# Reshaping a nanobody against an IrrE N-terminal-like domain protein

An arginine on a surface loop stood out at the binding site, in touch with all three CDRs of the starting nanobody. It belonged to the target, an IrrE N-terminal-like domain-containing protein from an Anaerolineales bacterium. All structures and binding effects described here were computed, and none has been tested by experiment.

Target sequence: MPETHSALALAAEDTWEAGELAMLDEIVTAVVGALDRQGLNGRELLDGYQFRRQPGEYLVDRPGDIALVNHATQEITLADAAFKRLRGFYIIHELGHVVDWRTGRQLSATFHARIGSDLENQATADGFWLNLHARDDLEEATADAFALWIMAAYAPGYRPVFAYTPLTADYEGLKAALAASLAALPRP

Starting nanobody: QVQLQESGGGLVMTGGSLRLSCAVSGRTFDDLIVAWFRQAPGKEREFVSGMLVFNGASYSADSVKDRFTISRDKTKNTVYLQMNSLKPEDTAVYYCAAVDENKLPRIPNPGDYDYWGQGTQVTVSS

Numbering runs sequentially along each chain, without an antibody scheme, and every mutation is in the binder. The arginine, target R85, formed salt bridges with binder D31 and E101 and packed against binder F54. CDR3 also lay along a second target loop, from Y158 to A163. Each variant was built on the running best and compared with it.

## G50T and P105D

For G50T with P105D, the predicted outcome was a large loss of affinity. G50 in CDR2 had grazed target F162, and P105 in CDR3 had lightly touched target R159 to V161. The variant could not be placed reliably, leaving the cause unclear.

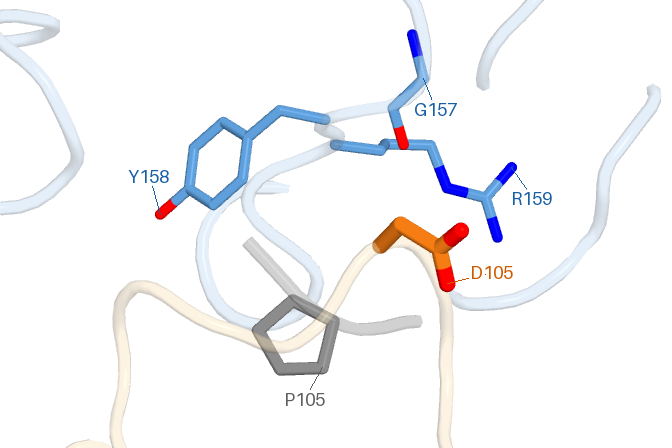
P105D near target G157, Y158 and R159, with the old side chain gray, the new one orange and target residues blue. Dashes in these pictures mark polar contacts in a single prediction; the text counts only contacts that most of the models share.

## R106S and I107H

R106S with I107H appeared beneficial to predicted binding. Binder R106 had placed a positive charge beside target R159, whereas serine packed there without that repulsion. I107 had packed on target V161 and F162, with a backbone hydrogen bond to V161. In a shifted pose, H107 made its backbone bond to target R159, packed along R159 to V161 and hydrogen-bonded to Y171.

Charge relief and the histidine's polar ring may both have helped. This variant became the running best.

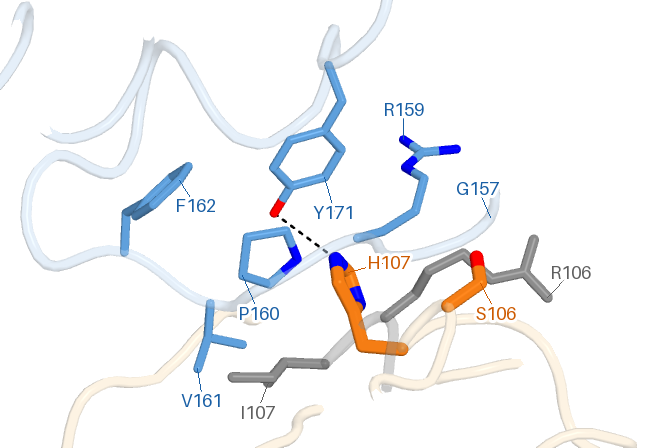
I107H and R106S beside target R159, V161 and Y171.

## H107M

Carrying H107M, the binder was predicted to attach less firmly. Methionine packed on target F128 and gave up the histidine's contacts, while binder P105 lost its backbone bond to target R159. This single change suggested that the ring helped hold CDR3 against the loop in a way a flexible, nonpolar chain could not. H107 stayed.

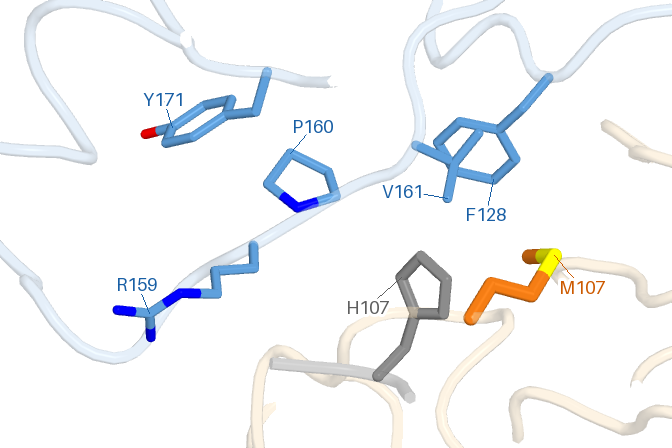
H107M with target F128, R159, V161 and Y171.

## D30F and L104I

The predicted affinity conferred by D30F and L104I trailed far behind that of the running best. D30 in CDR1 had made a backbone hydrogen bond to target R85, and L104 in CDR3 had nestled among target L86, R87, M151, A155 and Y158. No dependable pose emerged. Isoleucine's earlier branch may have fitted that pocket poorly, although the bulky F30 could also have been responsible.

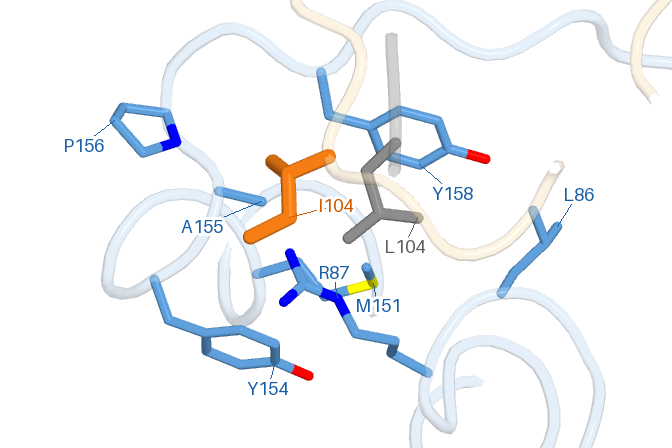
L104I laid onto the earlier pose, among target L86, R87, M151 and Y158.

## G50I and P105D

G50I with P105D was computed to be strongly unfavorable for binding. Where glycine had brushed target V161, isoleucine packed on F162. D105 lost the proline's backbone bond to target R159 and scarcely met that arginine, despite its opposite charge. The pose shifted, perhaps through added bulk at 50 or lost rigidity at 105.

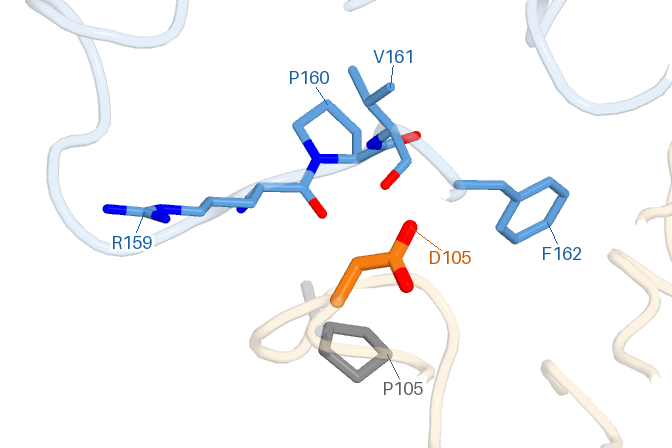
P105D near target R159 to F162, with the old binder laid onto the new pose.

## D31A and S106T

With D31A and S106T, the binder was expected to bind far less tightly. Alanine in CDR1 could not keep D31's salt bridges to target K84 and R85, though binder D30 formed one with R85. T106 still packed on target R159, but the pose moved and binder E101 lost its hydrogen bond to the target L86 backbone. Either mutation could have caused the shift.

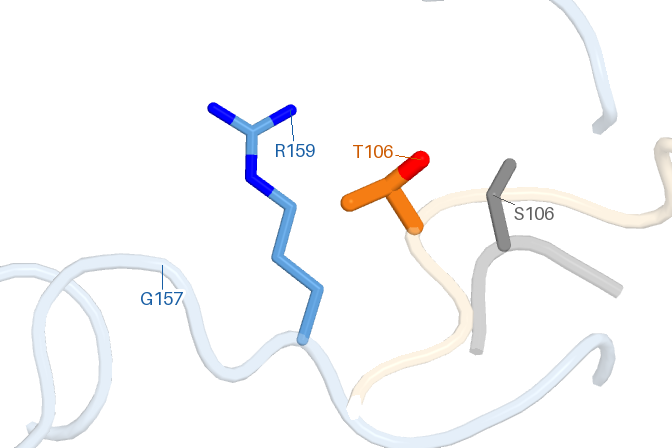
S106T beside target G157 and R159, with the old binder laid onto the new pose.

## Y59G and P108D

For Y59G with P108D, the predicted outcome was a gain of affinity. Glycine in CDR2 gave up the tyrosine's packing on target V161 and T168. In CDR3, P108 had lacked a steady contact, whereas D108 formed a salt bridge with target R159, and binder H107 added a hydrogen bond to that arginine's backbone.

The charge pairing was a plausible cause, though removing the tyrosine may also have let the binder settle. Both mutations entered the running best.

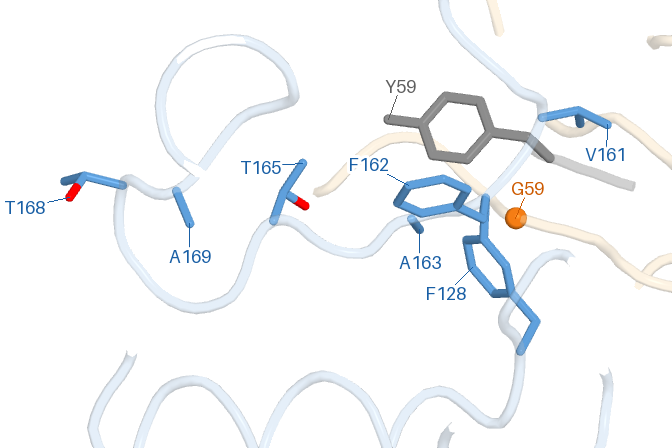
Y59G near target F128, V161 and T168.

## L52P and K103I

L52P with K103I appeared highly detrimental to predicted binding. L52 in CDR2 had packed on target L86, and K103 in CDR3 had made no lasting contact. In a different pose, I103 lay on L86 and P52 on target F162. Proline may have distorted CDR2, or the new hydrophobic side chain may have favored another arrangement.

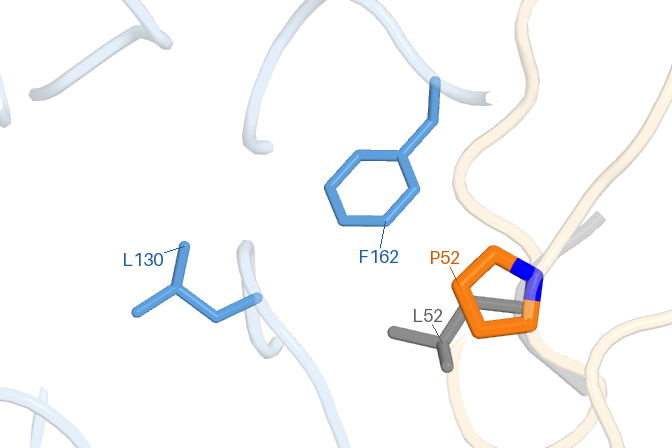
L52P near target L130 and F162, with the old binder laid onto the new pose.

## L104M and P105N

Carrying L104M and P105N, the binder was predicted to attach much less firmly. Methionine left the leucine's pocket for target P160 and F162 and made a backbone bond to R159, while binder residues 105 and 107 lost theirs. N105 only skimmed the loop. CDR3 seemed to have slipped out of register.

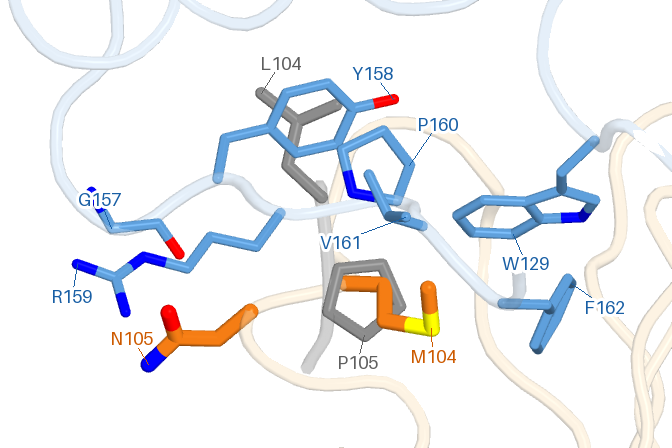
L104M and P105N along target G157 to F162, with the old binder laid onto the new pose.

## S58T and L104Q

The predicted affinity conferred by S58T and L104Q fell far short of that of the running best, and no credible pose was found. S58 in CDR2 had only grazed the target around V161. Glutamine's polar amide, replacing a leucine surrounded by largely nonpolar surfaces, seemed the likelier cause.

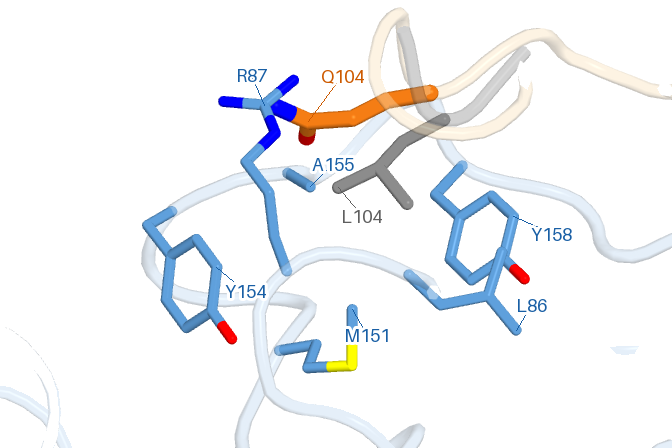
L104Q laid onto the earlier pose, among target L86, M151, A155 and Y158.

## L52H and L104D

L52H with L104D was computed to be very unfavorable for binding. Both leucines had packed on target L86, and both replacements were polar. Burying a carboxylate is usually costly, but with no trustworthy pose this explanation remained an inference.

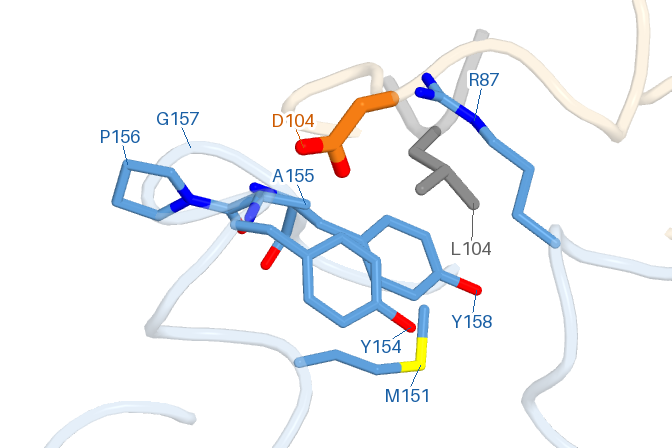
L104D laid onto the earlier pose, near target R87, M151 and Y158.

## D31L

With D31L, the binder was expected to bind about as tightly as before. Leucine lost the salt bridge to target R85 and hardly touched it. Neighboring binder D30 took up a bridge to R85, which may have compensated, although it also came near the like charge of target E57. The running best kept D31.

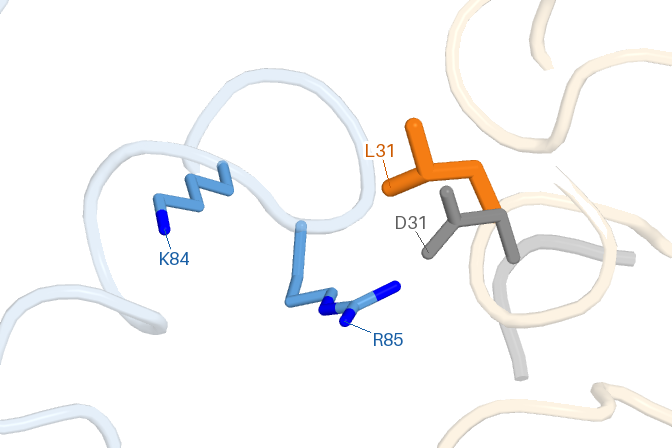
D31L beside target K84 and R85.

## L104T and D108E

For L104T with D108E, the predicted outcome was a large loss of affinity. The smaller threonine kept only a faint contact with target Y158. Glutamate preserved D108's charge but not its salt bridge to target R159. The pose shifted, and binder residues 105 and 107 lost their backbone bonds to R159, so the missing bridge need not have reflected glutamate's length.

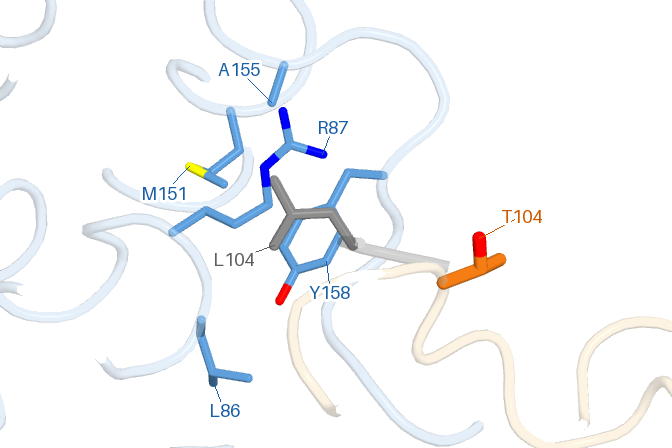
L104T with target L86, R87, M151, A155 and Y158.

## F54R and S106L

F54R with S106L appeared severely detrimental to predicted binding, and the pose was uncertain. F54 in CDR2 had packed on target Y58, I66 and R85, so arginine would have brought like charges together. Leucine may also have been too large for the serine's place against target R159.

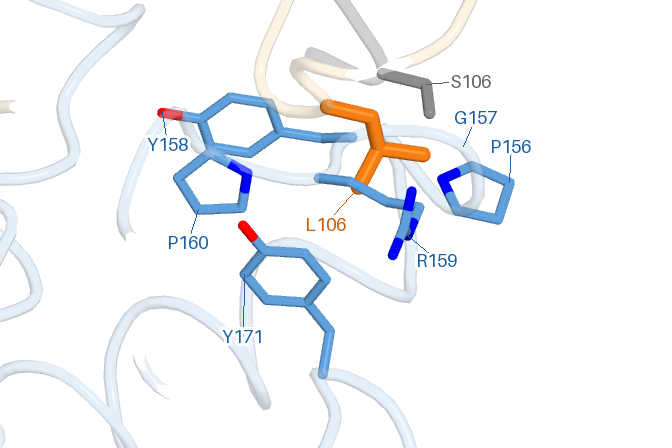
S106L laid onto the earlier pose, near target G157, R159 and Y171.

## F54V and S106D

Carrying F54V and S106D, the binder was predicted to attach far less firmly, again without a reliable pose. Valine probably could not cover the patch that the phenyl ring had. Aspartate might have complemented target R159, but any benefit or harm was inseparable from that of F54V.

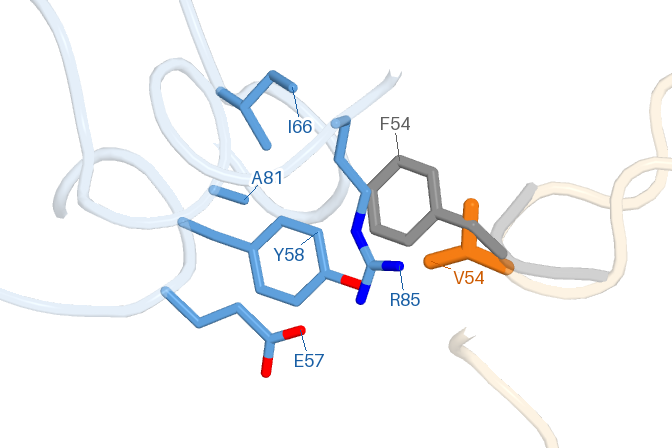
F54V laid onto the earlier pose, near target Y58, I66 and R85.

## A57D

The predicted affinity conferred by A57D exceeded that of the running best. Alanine in CDR2 had only brushed target V161, and aspartate did little more, grazing V161 and A163, so its own contacts did not explain the gain.

Elsewhere, binder F54 gained packing on target A81, and framework residues F47 and D62 reached target L167 and T168. Binder E101 lost its bond to the target L86 backbone, and H107 its packing on P160. A small reseating may have helped, and A57D was kept.

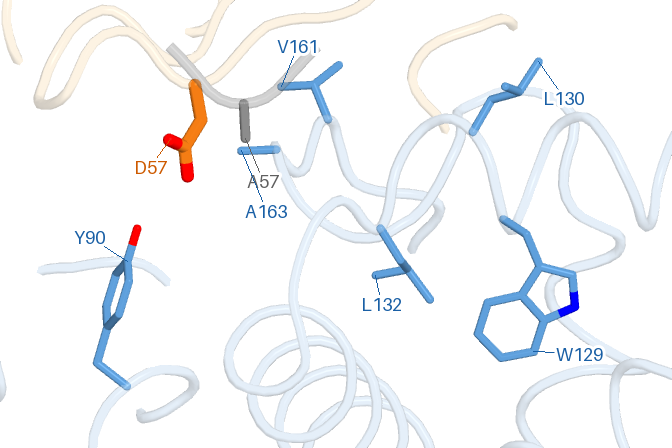
A57D near target Y90, V161 and A163.

## The resulting design

The best design overall carried A57D, Y59G, R106S, I107H and P108D. Its interface was modeled with confidence, and its predicted binding was far better than that of the start.

Final nanobody: QVQLQESGGGLVMTGGSLRLSCAVSGRTFDDLIVAWFRQAPGKEREFVSGMLVFNGDSGSADSVKDRFTISRDKTKNTVYLQMNSLKPEDTAVYYCAAVDENKLPSHDNPGDYDYWGQGTQVTVSS

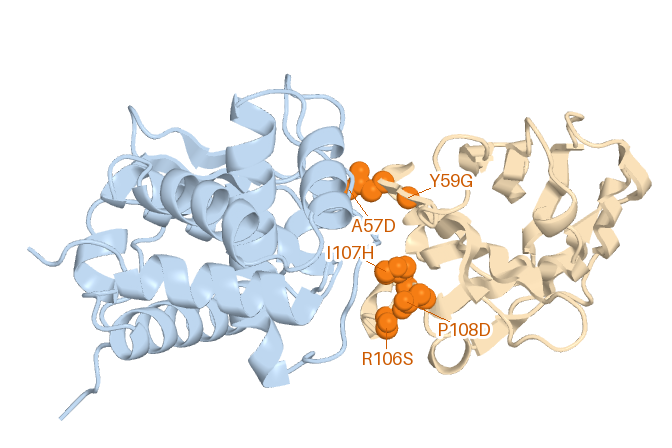
The whole final complex, with the target pale blue, the binder pale orange and the side chains that differ from the start as orange spheres.

## What this target wants

The predictions favored a binder that held two target loops together. At target K84 to R87, binder E101 paired with R85, N102 hydrogen-bonded to the backbone, L52 covered L86, and aromatic F54 spanned Y58, I66, A81 and R85. The acid at binder position 31 seemed dispensable, at least when leucine replaced it with D30 nearby.

Between the loops, the models favored leucine at binder position 104. Along target R159 they favored proline at 105, a small neutral serine at 106, histidine at 107 for packing and hydrogen bonding, and aspartate at 108 for a salt bridge. In CDR2, they favored aspartate at 57 and accepted glycine at 59.

The changes to avoid, by these predictions, were methionine at 107 and probably a positive charge at 106 or added bulk at 50. Every variant that replaced L52, F54, L104, P105 or S106 also fared far worse, but each carried two mutations, so those preferences were less certain than the one for H107.